Researcher: The target is a DUF3219 family protein from Bacillales.

Target sequence: MKVKYKLNEKLIELTEKKNGDDYEFSITLLSKEQKKGLEKVREYFDNNKVLTDIHFYIHANNRYQIIVRNDYYNEFLIQLFKEQFLLELKWV

Starting minibinder sequence: SKKEFRLYIDDDGQFKFESDDEELVDEFYDAMGELLSKEDEMSDEEMIDAAMALIEKYVERFEAQ

This is the structural model for those sequences.
């Protein structure tokens, strides 16, 4: 099963790399005002998951590295969609 | 032909859910209607979170074939 998504290019840059059992996302927020939306994604996983299966690394200049286990890949994309960082998700 | 399952935001800013699996779509919108009937019992944020959880459930069913 393959997923395709459309970025909200007004808000973020995003790249994705698969590393075996994990996905590594590199997200750059295009303005500091977008930090609240991404923090809601982080809080969703911190509040709703036993033992952290998603790791957020905060870097300078609005850059985030996010390591997501394969089991949480779809849920992570759906949370990005909820915050409108993604405008479309399609599973085929 | 391949089946697909799609989430998107339409021109009116509304979340849309589409699939060529008609039974899945019917069940999803029935479940979503049930959820929305409880709006007086939930905050807006709680409702949005529940809707996203429902979407994830139906994505998992779609992936399971």
């Amino acid at each position: 099963m393959k997923v395709k998504y459309k970025l909200n290019e007004k808000l973020i840059e995003l790249t994705e790399k698969k590393n075996g059992d994990d996905y590594e996302f590199s997200i750059t927020l295009l303005s500091k005002e977008q930090k609240k939306g991404l923090e809601k994604v982080r809080e969703y996983f911190d509040n709703n998951k036993v033992l952290t299966d998603i790791h957020f690394y905060i870097h300078a200049n609005n850059r985030y590295q996010i390591i997501v286990r394969n089991d949480y890949y779809n849920e992570f994309l759906i949370q990005l969609f909820k915050e409108q960082f993604l405008l479309e998700l399609k599973w085929v | 032909s391949k089946k697909e399952f799609r989430l998107y935001i339409d021109d009116d800013g509304q979340f849309k859910f589409e699939s060529d699996d008609e039974e899945l779509v019917d069940e999803f919108y029935d479940a979503m209607g049930e959820l929305l009937s409880k709006e007086d019992e939930m905050s807006d944020e709680e409702m949005i979170d529940a809707a996203m959880a429902l979407i994830e459930k139906y994505v998992e069913r779609f992936e399971a074939q």

Modeller: All structures and outcomes here are computed predictions, not experimental measurements.

Researcher: Tag the binder mutant with p.Glu4Asp, p.Arg6Ser and p.Tyr8Arg: better, worse or tie?

Modeller: Predicted worse, so the parent sequence stays. In a binder loop, Asp4 gains a salt bridge to target Lys90. On the binder's first strand, Ser6 loses arginine's bridge to target Glu88, which Arg8 still touches. That loss may matter, but the edits aren't separated.

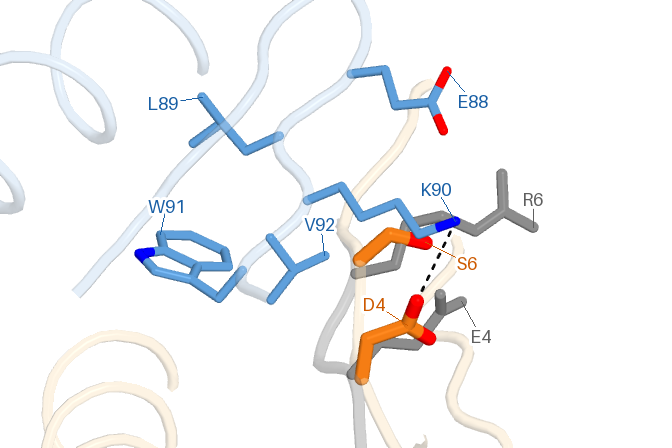
Binder edits p.Glu4Asp and p.Arg6Ser near target Glu88 and Lys90, with old side chains gray, new ones orange and target residues blue. These views use one predicted model apiece and draw its polar contacts as dashes; the text goes by what most predictions agree on, which may be fewer bonds.

Researcher: Give me a call on p.Leu7Tyr: keep, cut or indifferent?

Modeller: Cut; predicted binding worsens. Tyrosine keeps the backbone hydrogen bond to target Leu89 and contact with Phe81, but its side chain meets target Trp91 instead of Leu89. The larger ring probably fits this hydrophobic patch less well.

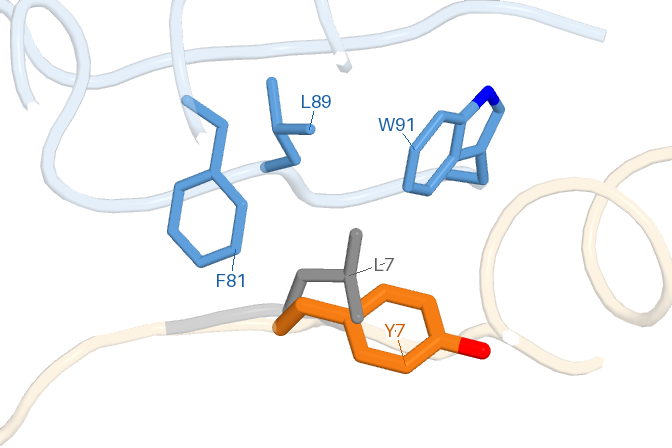
Edit p.Leu7Tyr with target Phe81, Leu89 and Trp91.

Researcher: Would p.Leu7Arg, p.Tyr8Met and p.Glu56Arg make the binder better?

Modeller: Probably not; the prediction is worse. Arg56, on the binder's second helix, pairs with target Glu75, but the binder shifts: Arg7 has no stable contact and Phe5 leaves target Trp91. Charge at hydrophobic position 7 is one plausible cause.

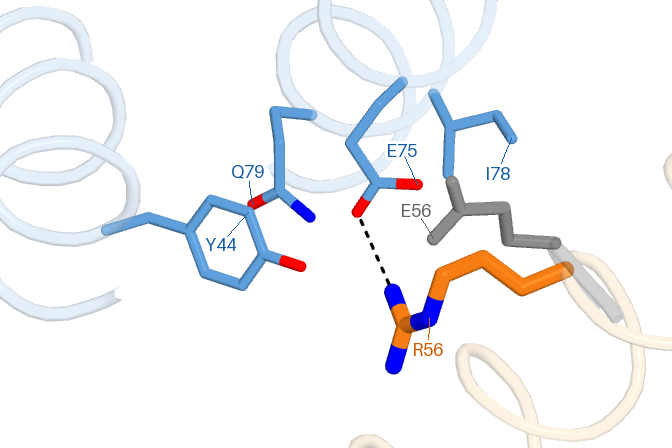
Edit p.Glu56Arg with target Glu75 and Ile78.

Researcher: What's the binding verdict on p.Arg6Asp?

Modeller: Indifferent: no real predicted change, so arginine stays. Aspartate sits near the like-charged target Glu88 but forms a salt bridge with target Lys90. One bridge seems to substitute for the other.

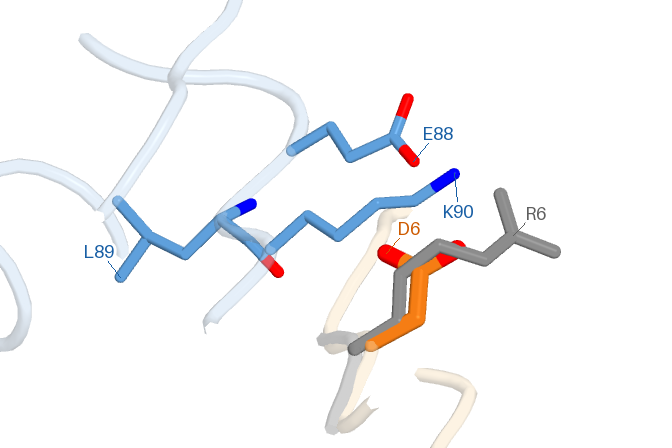
Edit p.Arg6Asp with target Glu88 and Lys90.

Researcher: Is p.Phe15Tyr better, worse or a tie?

Modeller: A predicted tie, and not adopted. This ring on the binder's second strand still rests against target Phe81, and adds a hydrogen bond to the target's Lys82 backbone without evident benefit.

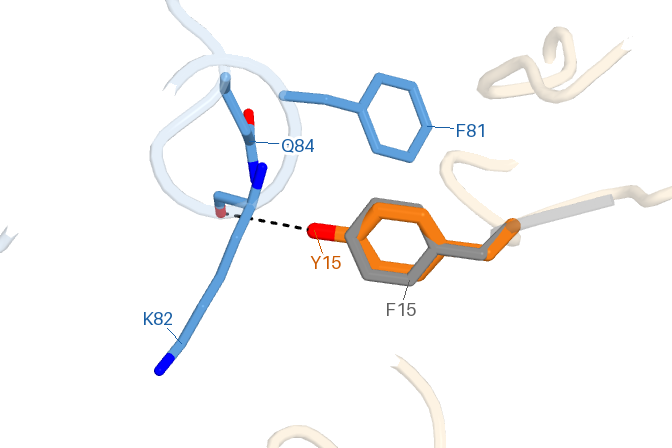
Edit p.Phe15Tyr with target Phe81 and Lys82.

Researcher: Keep, cut or indifferent for p.Phe5Tyr with p.Asp49Ala?

Modeller: Cut; predicted binding worsens greatly. In the parent sequence, Phe5 lies against target Trp91, and Asp49, on the second helix, forms a salt bridge with target Lys82. Alanine cannot make that bridge, but the mutant has no reliable placement, so contacts can't assign blame.

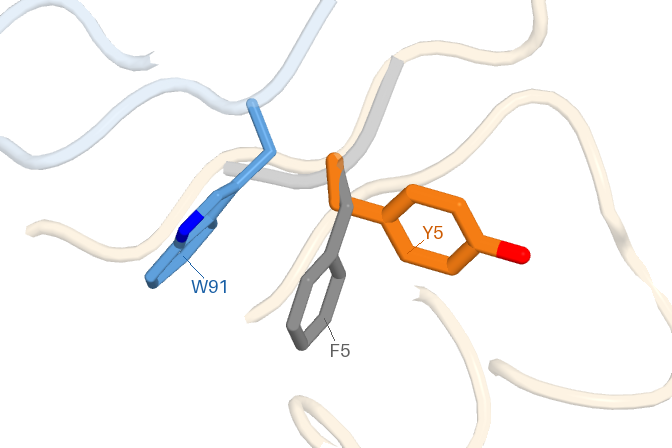
Edit p.Phe5Tyr with target Trp91.

Researcher: Would p.Tyr8Glu improve the binder?

Modeller: Probably not; it is modelled as worse. Tyrosine leans on target Glu88, and glutamate puts a negative charge beside that same acid, which suggests repulsion.

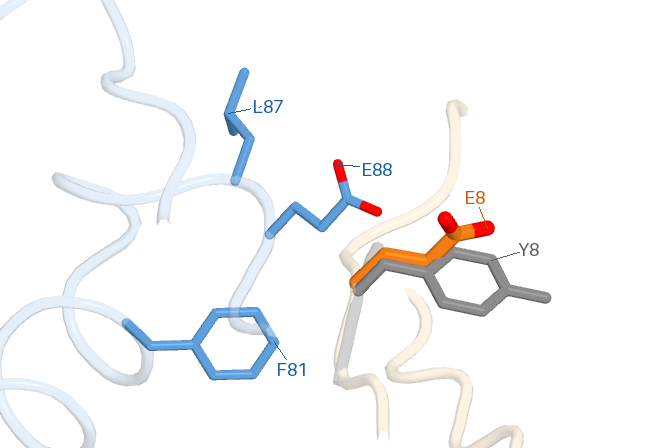
Edit p.Tyr8Glu with target Glu88.

Researcher: What's the verdict on p.Arg6Ala?

Modeller: Unfavorable: weaker predicted binding. Alanine touches target Lys90 but loses the bridge to Glu88. Unlike aspartate, it offers no replacement, so binder position 6 appears to need a charge pairing.

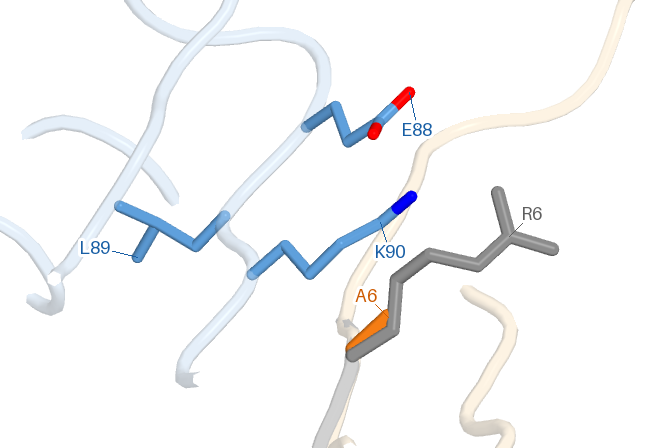
Edit p.Arg6Ala with target Glu88 and Lys90.

Researcher: Tag p.Glu4Leu with p.Ile9Glu: better, worse or tie?

Modeller: Predicted worse. Binder Leu4 still meets target Lys90. Binder Ile9 lies against target Phe81, Gln84 and Leu87, with a backbone hydrogen bond to Leu87, whereas Glu9 only grazes them. Either edit could be responsible.

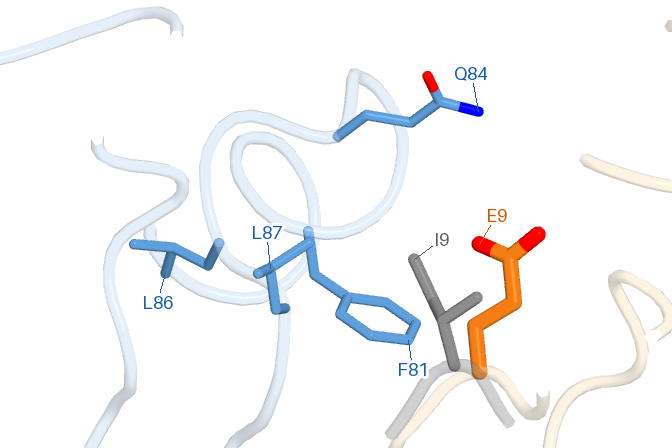
Edit p.Ile9Glu with target Phe81, Gln84 and Leu87.

Researcher: Your call on p.Arg6Lys with p.Glu63Leu?

Modeller: Indifferent; predicted binding is flat, and neither is kept. Binder Lys6 preserves the bridge to target Glu88. On the binder's second helix, Leu63 trades a hydrogen bond with target Asn74 for nonpolar contact with Asn74 and Trp91, perhaps an even exchange.

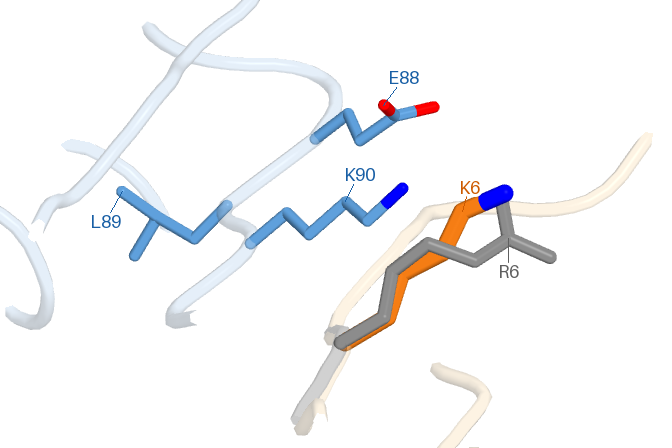
Edit p.Arg6Lys with target Glu88 and Lys90.

Researcher: Would p.Phe5Tyr with p.Glu56Arg make it better?

Modeller: Probably not; the prediction looks worse. Binder Tyr5 keeps phenylalanine's contacts with target Trp91. Binder Arg56 replaces a like-charge approach to target Glu75 with a salt bridge and hydrogen-bonds to target Tyr44. These contacts don't explain the decline.

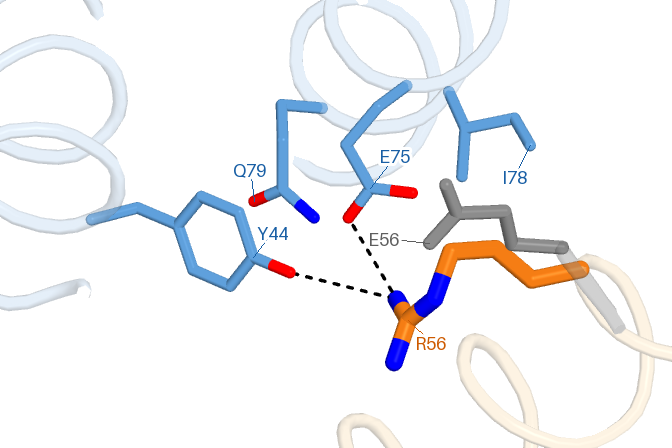
Edit p.Glu56Arg with target Tyr44 and Glu75.

Researcher: What's the binding verdict on p.Ile9Lys?

Modeller: Indifferent: no real computed change, so isoleucine stays. Lysine only brushes target Phe81, Gln84 and Leu87, while binder Met52 gains contact with Phe81. Isoleucine's contacts thus seem dispensable, and their loss alone may not explain the Glu9 mutant.

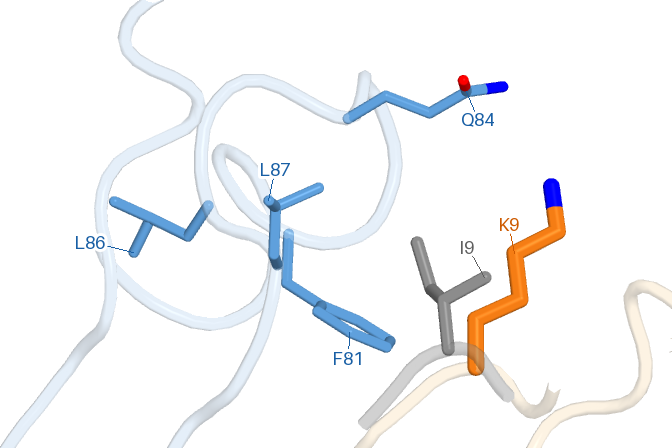
Edit p.Ile9Lys with target Phe81, Gln84 and Leu87.

Researcher: Better, worse or tie for p.Leu7Lys?

Modeller: Predicted far worse. Leucine nestles against target Phe81 and Leu89, whereas the lysine mutant cannot be placed with confidence. Burying a charge there is probably costly, consistent with the Arg7 mutant.

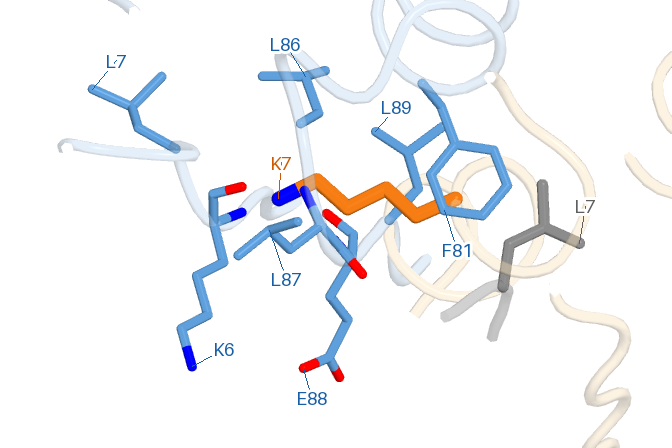
Edit p.Leu7Lys, overlaid on the parent sequence's pose, with target Phe81 and Leu89.

Researcher: Give me a call on p.Phe5Leu: keep, cut or indifferent?

Modeller: Keep; predicted binding improves greatly, and this becomes the parent sequence. Leucine retains both the backbone hydrogen bond and side-chain contact with target Trp91. Binder Glu4 gains a salt bridge to target Lys90 and contact with Val92, and binder Glu56 hydrogen-bonds to target Tyr44, though binder Arg6 and Ile9 lose some packing. A smaller, nonaromatic side chain may let the strand settle better against Trp91.

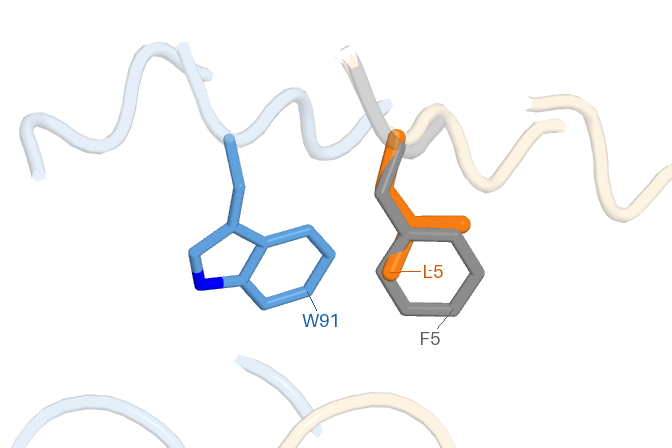
Edit p.Phe5Leu with target Trp91.

Researcher: Would p.Tyr8Phe, p.Met52Ile and p.Glu56Met make the binder better?

Modeller: Probably, yes; the prediction improves, and all three join the parent sequence. Binder Phe8 still meets target Glu88, and binder Ile52 still meets target Ile78 and Lys82. Binder Met56 gives up the bond to target Tyr44 but covers Glu75 and Ile78 without a like charge. Relieved repulsion may help, although no edit is isolated.

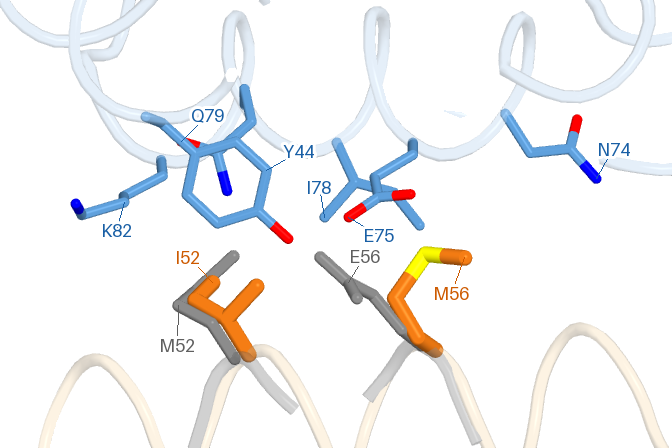
Edits p.Glu56Met and p.Met52Ile with target Glu75, Ile78 and Lys82.

Researcher: What's the verdict on p.Lys3Arg, p.Arg6Phe and p.Phe15His?

Modeller: Unfavorable: much weaker predicted binding. Binder loop position 3 stays peripheral. Binder Phe6 touches target Glu88 and Lys90 but forfeits the salt bridge, while binder His15 keeps target Phe81, reaches Gln84 and hydrogen-bonds to the Lys82 backbone. As with alanine, the missing bridge may contribute, though it needn't explain the whole drop.

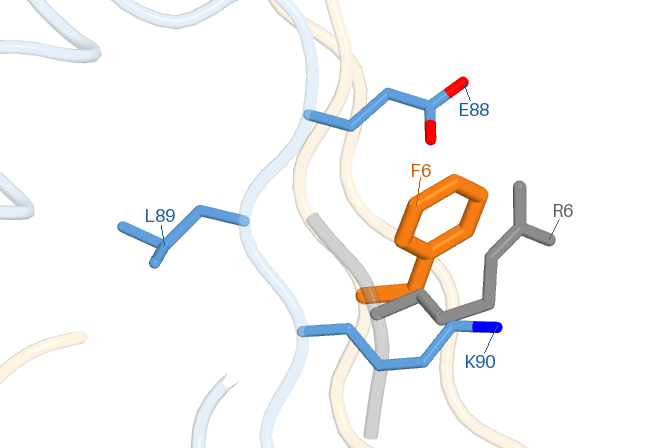
Edit p.Arg6Phe with target Glu88 and Lys90.

Researcher: Tag the p.Lys16Met and p.Val59Phe mutant: better, worse or tie?

Modeller: Predicted better, and both are kept. On the binder's second helix, Val59 touches target Trp91, whereas Phe59 also reaches target Met1, Asn74 and Ile78. Binder position 16, on the second strand, makes no lasting target contact either way. The ring plausibly fills spare space, but its share of the gain is unknown.

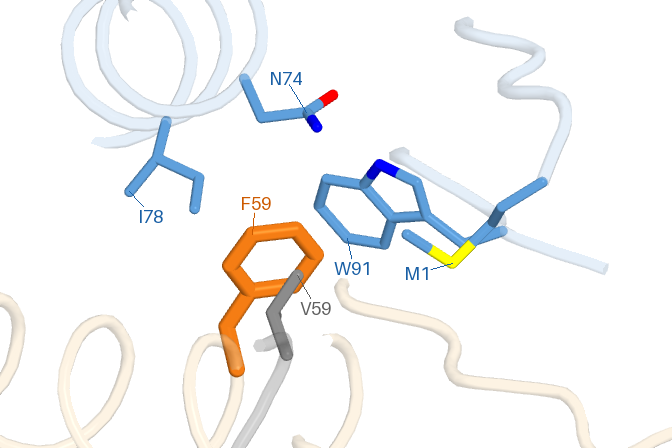
Edit p.Val59Phe with target Met1, Asn74, Ile78 and Trp91.

Researcher: Which design is best overall?

Modeller: The one carrying p.Phe5Leu, p.Tyr8Phe, p.Lys16Met, p.Met52Ile, p.Glu56Met and p.Val59Phe. It is predicted to be far better than the start, with a confidently modelled interface.

Its sequence: SKKELRLFIDDDGQFMFESDDEELVDEFYDAMGELLSKEDEMSDEEMIDAAIALIMKYFERFEAQ

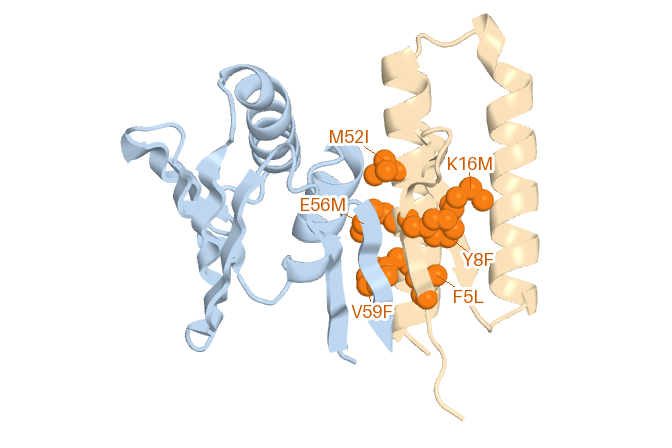
The final complex, with the target pale blue, the binder pale orange and side chains differing from the start as orange spheres.

Researcher: What does this target want from a binder?

Modeller: The predictions favor a binder strand whose positions 5, 7 and 9 pair through the backbone with target Trp91, Leu89 and Leu87. They prefer leucine at 5 and 7, while 9 tolerates lysine. Binder position 6 does best with a charge that pairs with target Glu88 or Lys90, an uncharged aromatic suits 8, and phenylalanine or tyrosine suits 15.

On the binder's helix, they favor hydrophobic Ile52, Met56 and Phe59 facing the target helix around Ile78, though that evidence comes from combined edits, with binder Asp49 still bridging to target Lys82.

They disfavor positive charge or tyrosine at binder position 7, glutamate at 8 and an uncharged residue at 6. Tyrosine at 5 is suspect too, though it appears only alongside other edits.